The target is a LexA family transcriptional regulator from Bacillus licheniformis. Its binding site is made mostly of strands and loops, with a hydrophobic surface bordered by charged side chains.

Target sequence: MSVFSDKLSELMNRQKIGDTKLAEDLNVSRTTVLRWRTGERTPKLPKMKEVAEYFNVSPKVFVDNDLLDTTRPVSDRKAVPRYGSVKAGPDGPAYQEFHGFEHFEDITNPDDYFVLDVSGDSMTGDGIFSGDQVLIKKMPEVEYNGQIAVVVINGYEGTLKRVHINNGSITLYASNPKYPPRTFVGSECEDVRIVGVLKELKRKF

Starting minibinder, 77 residues: MDVNLSRALYREIAEDIQRELARDPNLSPDARRLIPIAIRIIQGRASRAERREAVRLLRGMSPRERRRFNPGVLDFL

The predicted pose of the binder on its target:
Amino acid sequence: MSVFSDKLSELMNRQKIGDTKLAEDLNVSRTTVLRWRTGERTPKLPKMKEVAEYFNVSPKVFVDNDLLDTTRPVSDRKAVPRYGSVKAGPDGPAYQEFHGFEHFEDITNPDDYFVLDVSGDSMTGDGIFSGDQVLIKKMPEVEYNGQIAVVVINGYEGTLKRVHINNGSITLYASNPKYPPRTFVGSECEDVRIVGVLKELKRKF
Amino acid sequence: MDVNLSRALYREIAEDIQRELARDPNLSPDARRLIPIAIRIIQGRASRAERREAVRLLRGMSPRERRRFNPGVLDFL
């Protein structure tokens, strides 16, 4: 086994790419991919760079045992983990599932962020629709009243709402008349957790 | 809008918020003492004595200061 074959196998596993798909996408035979994975053959530098570009990593990953395991690929410094919502059933809660990474140009520190897939319609008045991706900055406070934030209620109910904090109260506003405001007063404010604030919206068609 | 955070994701976010809070040079002494305890609570590794100390420290904080610990301490005690 070579450094190239070990790193290729690791990248394929990480991104869930099989031999057939990689062969098709790189315009090589499946047998070539198999020989690459087993270490029977190592591509020359031009093809190795093409493989690195396919996986969005530096070619140096294929010559340094530690790069893939200890650092993000250089080209992915702006990559943020993305989590999708899936329905559990008619009456069950949706749950989050890791869906890879998403790139954002204006981030200097991607570890401060995560991306959620939006489900539901409580914020449609603000132009946020089911299927949108929202970039969330991790923080325990809103930066200003009315900011859209991810909020956890009673340790289990996550929601996206505009948050208003007044002396002794917290009010959560949907942006849809179907969903009335929710107000927490006094000790009830301790039932509301701000876990991040909305920074960007991305929509793919 | 439903944004349902898994328990595992919520725990990870809560821990990250506490680690970032540790970098704030303007923390009160009580807040600075609470951070390592809060991280152990989030991880499920805090002793009964540590959990009691965390509650004591939180009760002595202003509501604004307490909100900075809310994602991690009260939901994982």
């Amino acid at each position: 086994m070579s450094v190239f074959s070990d790193k290729l196998s690791e990248l394929m596993n990480r991104q869930k790419i099989g031999d057939t798909k990689l062969a098709e996408d790189l315009n090589v035979s499946r047998t070539t991919v198999l020989r690459w994975r087993t270490g029977e053959r190592t591509p020359k530098l031009p093809k190795m760079k093409e493989v690195a570009e396919y996986f969005n990593v530096s070619p140096k990953v294929f010559v340094d045992n530690d790069l893939l395991d200890t650092t993000r690929p250089v080209s992915d410094r702006k990559a943020v983990p993305r989590y999708g919502s899936v329905k559990a059933g008619p009456d069950g809660p949706a749950y989050q599932e890791f869906h890879g990474f998403e790139h954002f140009e204006d981030i200097t520190n991607p570890d401060d962020y995560f991306v959620l897939d939006v489900s539901g319609d409580s914020m449609t008045g603000d132009g946020i629709f089911s299927g949108d991706q929202v970039l969330i900055k991790k923080m325990p406070e809103v930066e200003y009243n009315g900011q859209i934030a991810v909020v956890v209620i009673n340790g289990y109910e996550g929601t996206l709402k505009r948050v208003h904090i007044n002396n002794g109260s917290i009010t959560l506003y949907a942006s849809n008349p179907k969903y009335p405001p929710r107000t927490f007063v006094g000790s009830e404010c301790e039932d509301v957790r701000i876990v991040g604030v909305l920074k960007e919206l991305k929509r793919k068609f | 809008m439903d944004v349902n955070l898994s328990r595992a994701l919520y725990r990870e976010i809560a821990e990250d918020i506490q680690r970032e809070l540790a970098r704030d040079p303007n923390l009160s002494p009580d807040a600075r003492r609470l951070i390592p305890i809060a991280i152990r609570i989030i991880q499920g590794r805090a002793s009964r004595a540590e959990r009691r100390e965390a509650v004591r420290l939180l009760r002595g904080m202003s509501p604004r200061e307490r909100r900075r610990f809310n994602p991690g301490v009260l939901d994982f005690l």

The binder's N-terminal loop runs along target residues L116, S119 and G158. Helix 1 covers the target's Y83, F114, K138 and V195, while helix 4 and the tail pair charges with its E141, E190 and R193. Each mutant is made from, and compared with, the template, meaning the best design so far. All structures here are modeled, so every effect on binding is predicted rather than measured.

The Y10F, D75L mutant is predicted to perform worse than the template. In helix 1, F10 keeps the tyrosine's contacts with target V152 and V195 and adds R193. In the tail, L75 gives up a salt bridge to target R193 and finds no lasting partner. The lost charge pair is the likelier cause, though the edits are not separated.

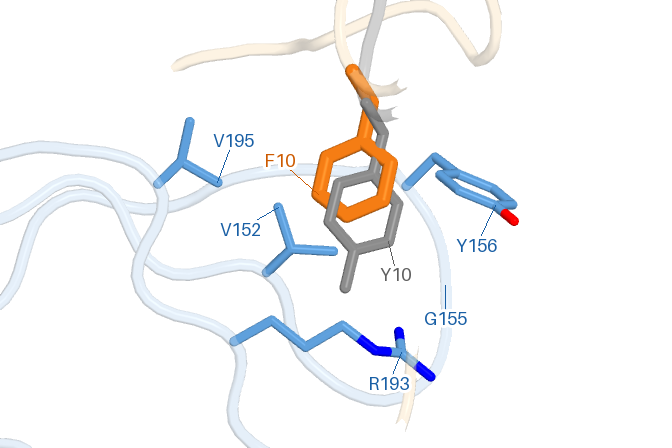
Y10F near target V152, R193 and V195, with the old side chain gray, the new one orange and target residues blue. Dashes in these pictures mark polar contacts in a single prediction; the discussion ignores those that don't recur across predictions.

Following N70D, the binder is expected to bind about as tightly as the template, and the edit is not kept. This helix 4 residue retains its backbone hydrogen bond to target R193 and now also rests against it, but the new charge forms no salt bridge.

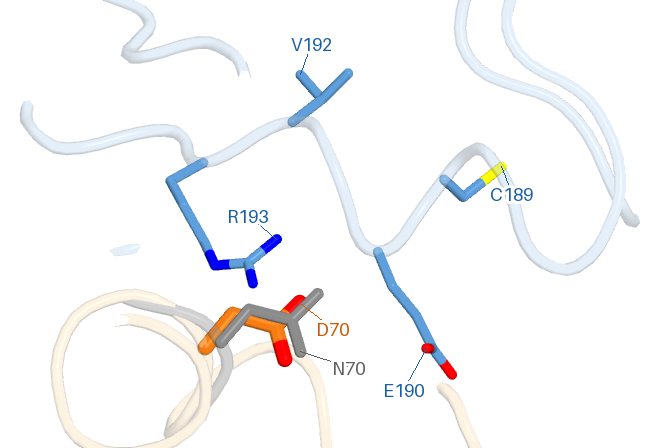
N70D beside target E190, V192 and R193.

If you make M1S, predicted binding goes up, and this mutant becomes the template. The N-terminal methionine lies against target V118, S122, M123, I128 and L160, whereas serine trades that packing for a hydrogen bond to the backbone of target G158. Binder S6 also gains a hydrogen bond to target Q96. A small polar residue may let the whole loop settle better.

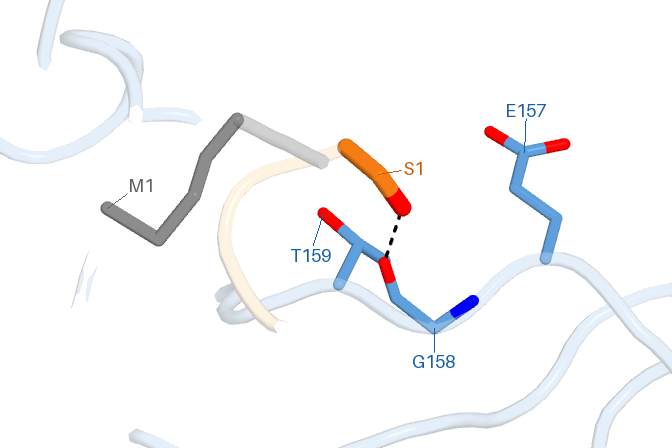
M1S near target E157, G158 and T159, with the old binder overlaid on the new pose.

Introduced together, R23S and R68L lower the predicted affinity. R23 in helix 1 only grazes target N109, so serine has little to lose there. R68 in helix 4 forms a salt bridge with target E141, while leucine merely brushes P140 and E141, which probably accounts for the decline.

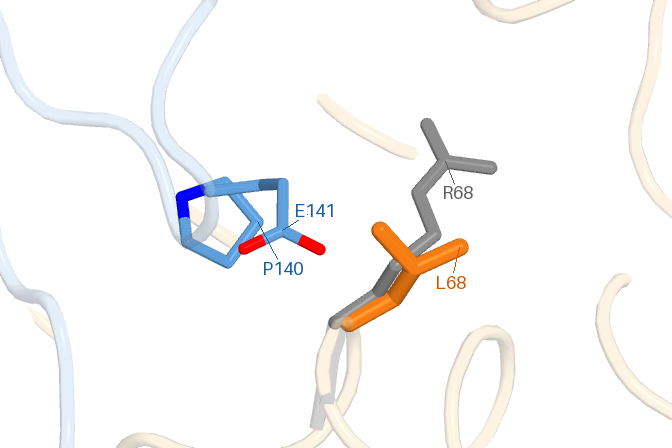
R68L beside target P140 and E141.

The S6D, E12I mutant performs far worse than the template in the predictions, and cannot be placed reliably on the target. In the template, loop residue S6 touches target V86 and hydrogen bonds to Q96, while E12 in helix 1 has no stable contact. A charge may be unwelcome in the serine's niche, though an exposed isoleucine could also contribute.

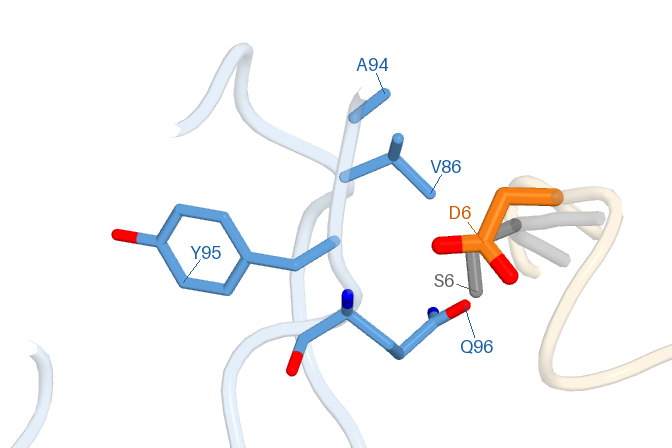
S6D overlaid on the template's pose, near target V86, Y95 and Q96.

Following D75Q, the binder is expected to bind far less tightly, and its position becomes uncertain. Glutamine is polar but lacks the charge that pairs aspartate with target R193. As a lone edit, it suggests that this salt bridge anchors the tail.

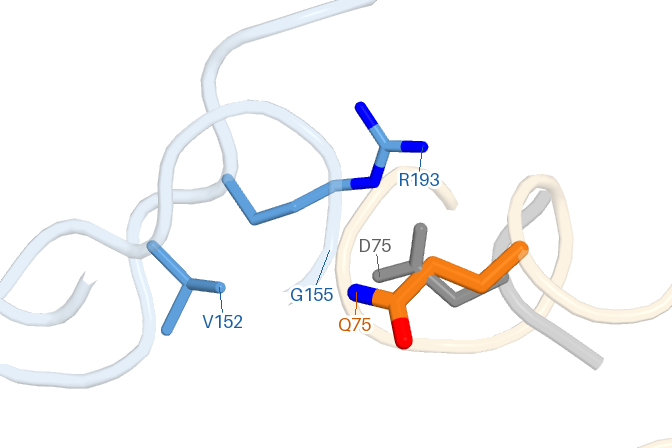
D75Q overlaid on the template's pose, near target V152, G155 and R193.

If you make L5N and L21V, computed binding drops sharply, leaving no dependable model of the complex. L5 in the N-terminal loop normally rests on target L116, and L21 in helix 1 on target P140. A polar asparagine and a shorter valine could each weaken a hydrophobic contact.

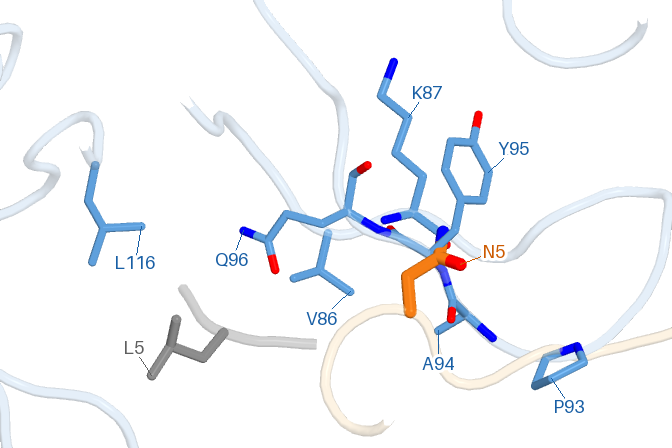
L5N overlaid on the template's pose, near target V86, Q96 and L116.

Introduced into the binder, L21I and D75R severely compromise the predicted affinity. No clear binding mode emerges. Arginine puts a positive charge where aspartate pairs with target R193, so repulsion is plausible, and isoleucine may also fit target P140 less well than leucine.

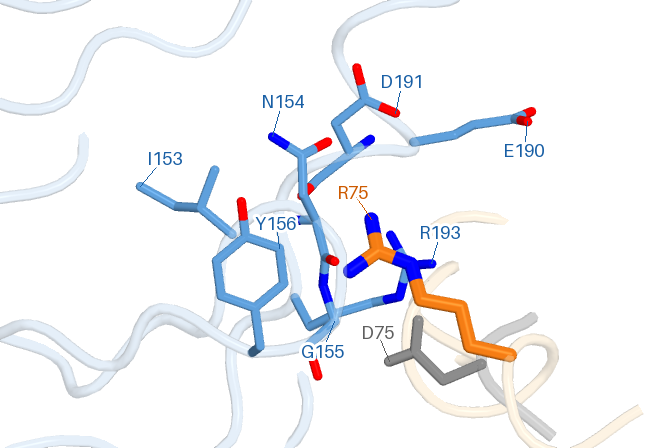
D75R overlaid on the template's pose, near target E190, D191 and R193.

Against the target, the L9I, R67E mutant is predicted to do far worse than the template, and its placement is unreliable. In the template, L9 of helix 1 sits against target Y83 and Q96, and R67 of helix 4 against target I165. Branching nearer the backbone may spoil the first fit, while glutamate brings negative charge toward a region that includes target E190.

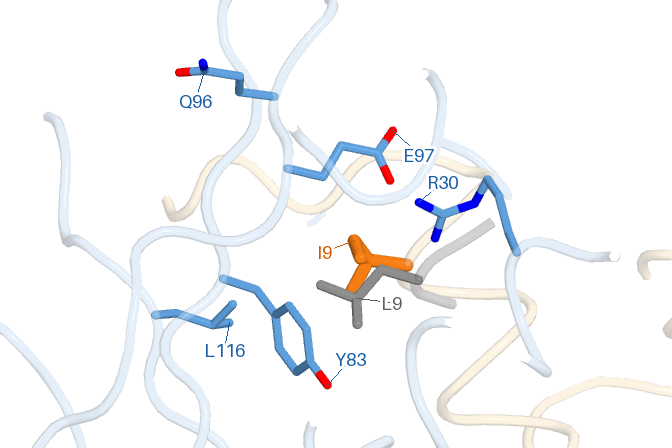
L9I among target Y83, Q96 and L116.

Following I17W and D75E, modeled binding is much weaker, with no well-defined pose. I17 in helix 1 nestles among target K138, M139, P140 and V195, where tryptophan may be too bulky. Glutamate keeps the tail's charge but lengthens its reach toward target R193. Either edit could be responsible.

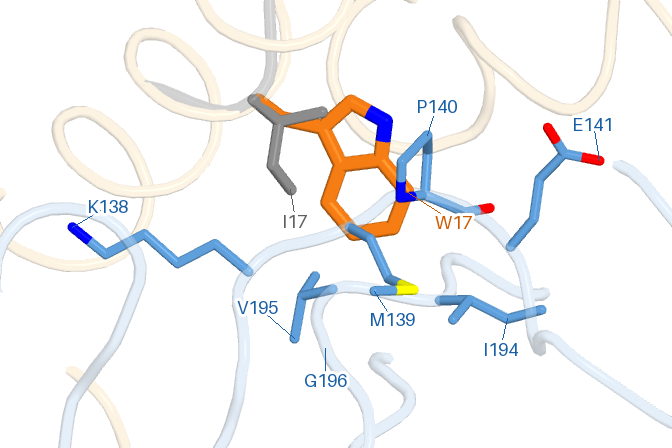
I17W overlaid on the template's pose, near target K138, M139, P140 and V195.

If you make L9Q, predicted binding goes down. Glutamine loses the leucine's contacts with target Y83 and Q96, and binder N4 and S6 lose their hydrogen bonds to Q96 as well. Hydrophobic packing at position 9 seems to help hold the neighboring loop in place.

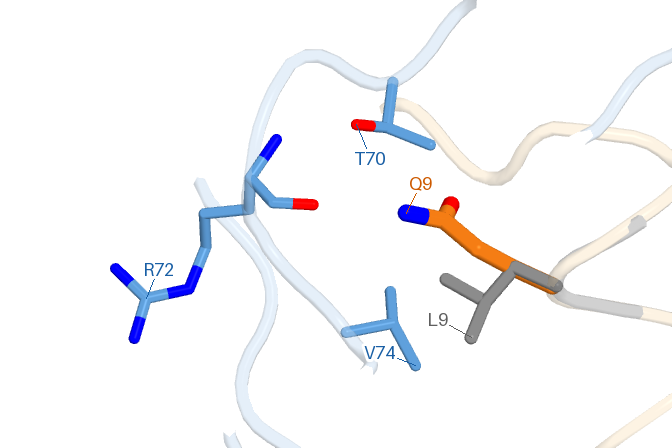
L9Q with target T70, R72 and V74, and the old binder overlaid on the new pose.

Together, L9E and R68H give a greatly reduced predicted affinity, and the binder finds no convincing seat. Glutamate puts a charge where leucine meets target Y83, while the shorter, mostly neutral histidine is unlikely to keep the salt bridge to target E141. Both may contribute.

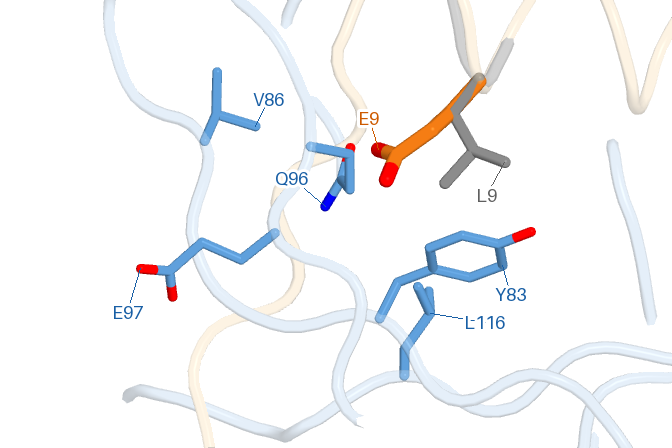
L9E overlaid on the template's pose, near target Y83, Q96 and E97.

The D2E mutant is predicted to fare far worse than the template, with no trustworthy pose. In the template, loop residue D2 hydrogen bonds to target S119 and S122, touches L160 and forms a salt bridge with K161. Since the charge is unchanged, the extra methylene presumably upsets this close polar fit.

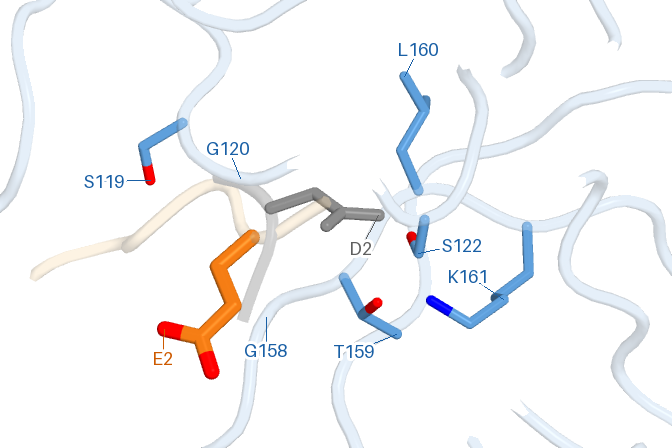
D2E among target S119, S122, L160 and K161.

Following D2W, the binder is expected to bind less tightly. Tryptophan keeps a backbone hydrogen bond to target S119 but loses the contacts with S122, L160 and K161. Binder S1 picks up backbone hydrogen bonds nearby, while binder R67 leaves target I165. The contacts do not fully explain why tryptophan costs less than glutamate.

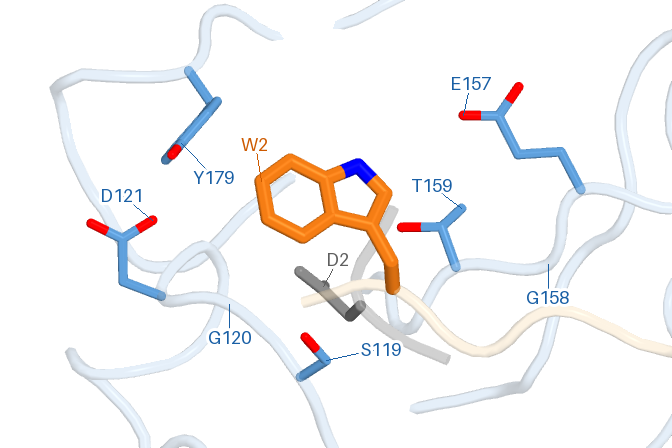
D2W near target S119, G120 and T159.

If you make L74I, computed binding falls. This tail residue shifts from lying against target E190 to lying against R193. The two side chains are similarly hydrophobic, so shape is the likely reason.

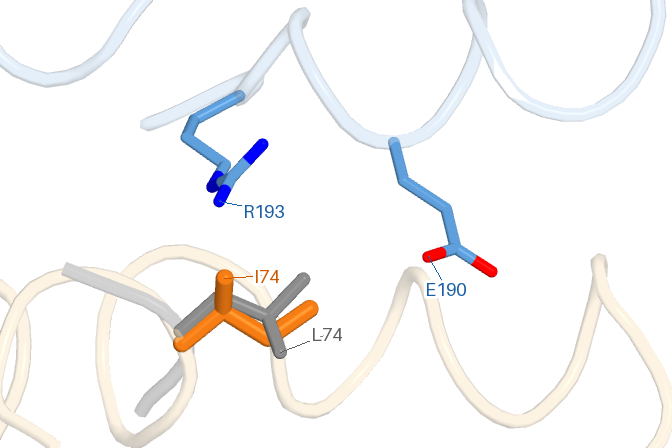
L74I beside target E190 and R193.

Introduced into the binder, L9F and P63R improve the predicted affinity, and both pass into the template. Phenylalanine keeps the contacts with target Y83 and Q96 and extends to F114. In helix 4, R63 just skims target G168 and G186, where proline has no stable contact. Binder R7 gains a hydrogen bond to target Y156, while binder S6 loses packing and a side-chain hydrogen bond with target Q96. Fuller aromatic packing is the likeliest benefit, but neither edit is tested alone.

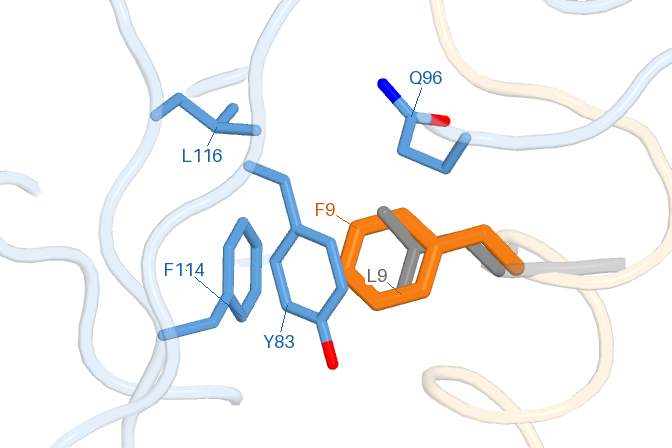
L9F among target Y83, Q96, F114 and L116.

The F9Q, R68Y mutant is predicted to perform far worse than this new template. Q9 still touches target Y83 and Q96 and hydrogen bonds to the backbone of E97, but no longer reaches F114. Y68 lies on target P140 and E141 without a salt bridge. Binder N4 and L5 also lose contacts with target Q96, L116 and Y156, so the damage appears to spread into the N-terminal loop.

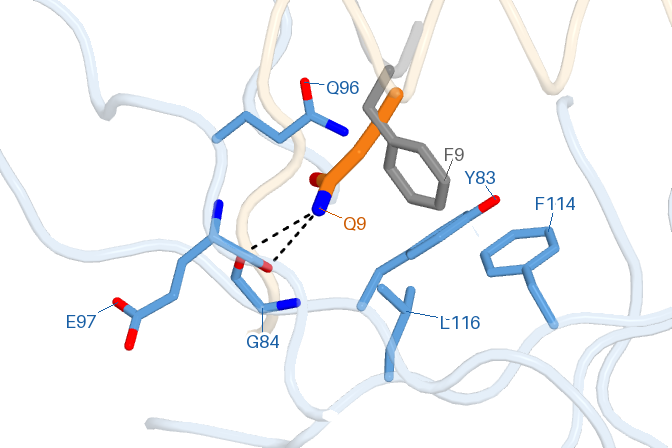
F9Q among target Y83, Q96, E97 and F114.

The best design carries M1S, L9F and P63R, and is predicted to bind far better than the starting binder.

Final sequence: SDVNLSRAFYREIAEDIQRELARDPNLSPDARRLIPIAIRIIQGRASRAERREAVRLLRGMSRRERRRFNPGVLDFL

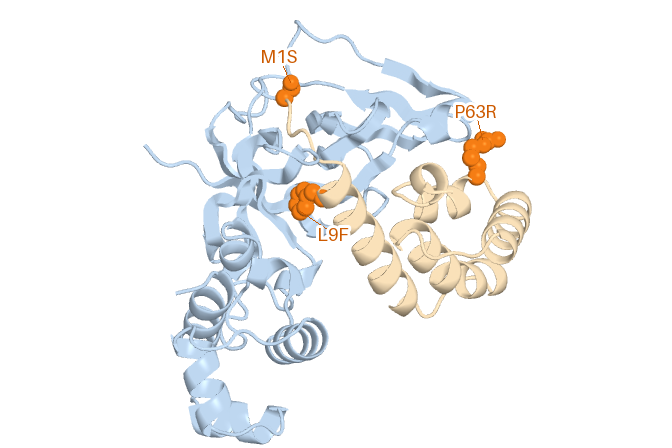
The final complex, with the target pale blue, the binder pale orange and the side chains changed by M1S, L9F and P63R as orange spheres.

In the binder's N-terminal loop, the predictions favor a small serine at position 1, aspartate at 2, and backbone hydrogen bonds to target S119, G158 and Q96. Binder L5 and S6 are best left alone, although each is edited only in a pair. In helix 1, the predictions favor phenylalanine at position 9 against target Y83 and F114, with binder Y10, I13 and I17 covering the adjoining surface out to target V195 and P140. Around this core, they favor complementary charges, most clearly binder D75 with target R193 and probably binder R68 with target E141, along with leucine at binder position 74.

The changes to avoid are polar residues at binder position 9, loss of those charge pairs and possibly extra bulk at 17. Even conservative swaps deserve caution, since D2E and L74I each weaken predicted binding on their own.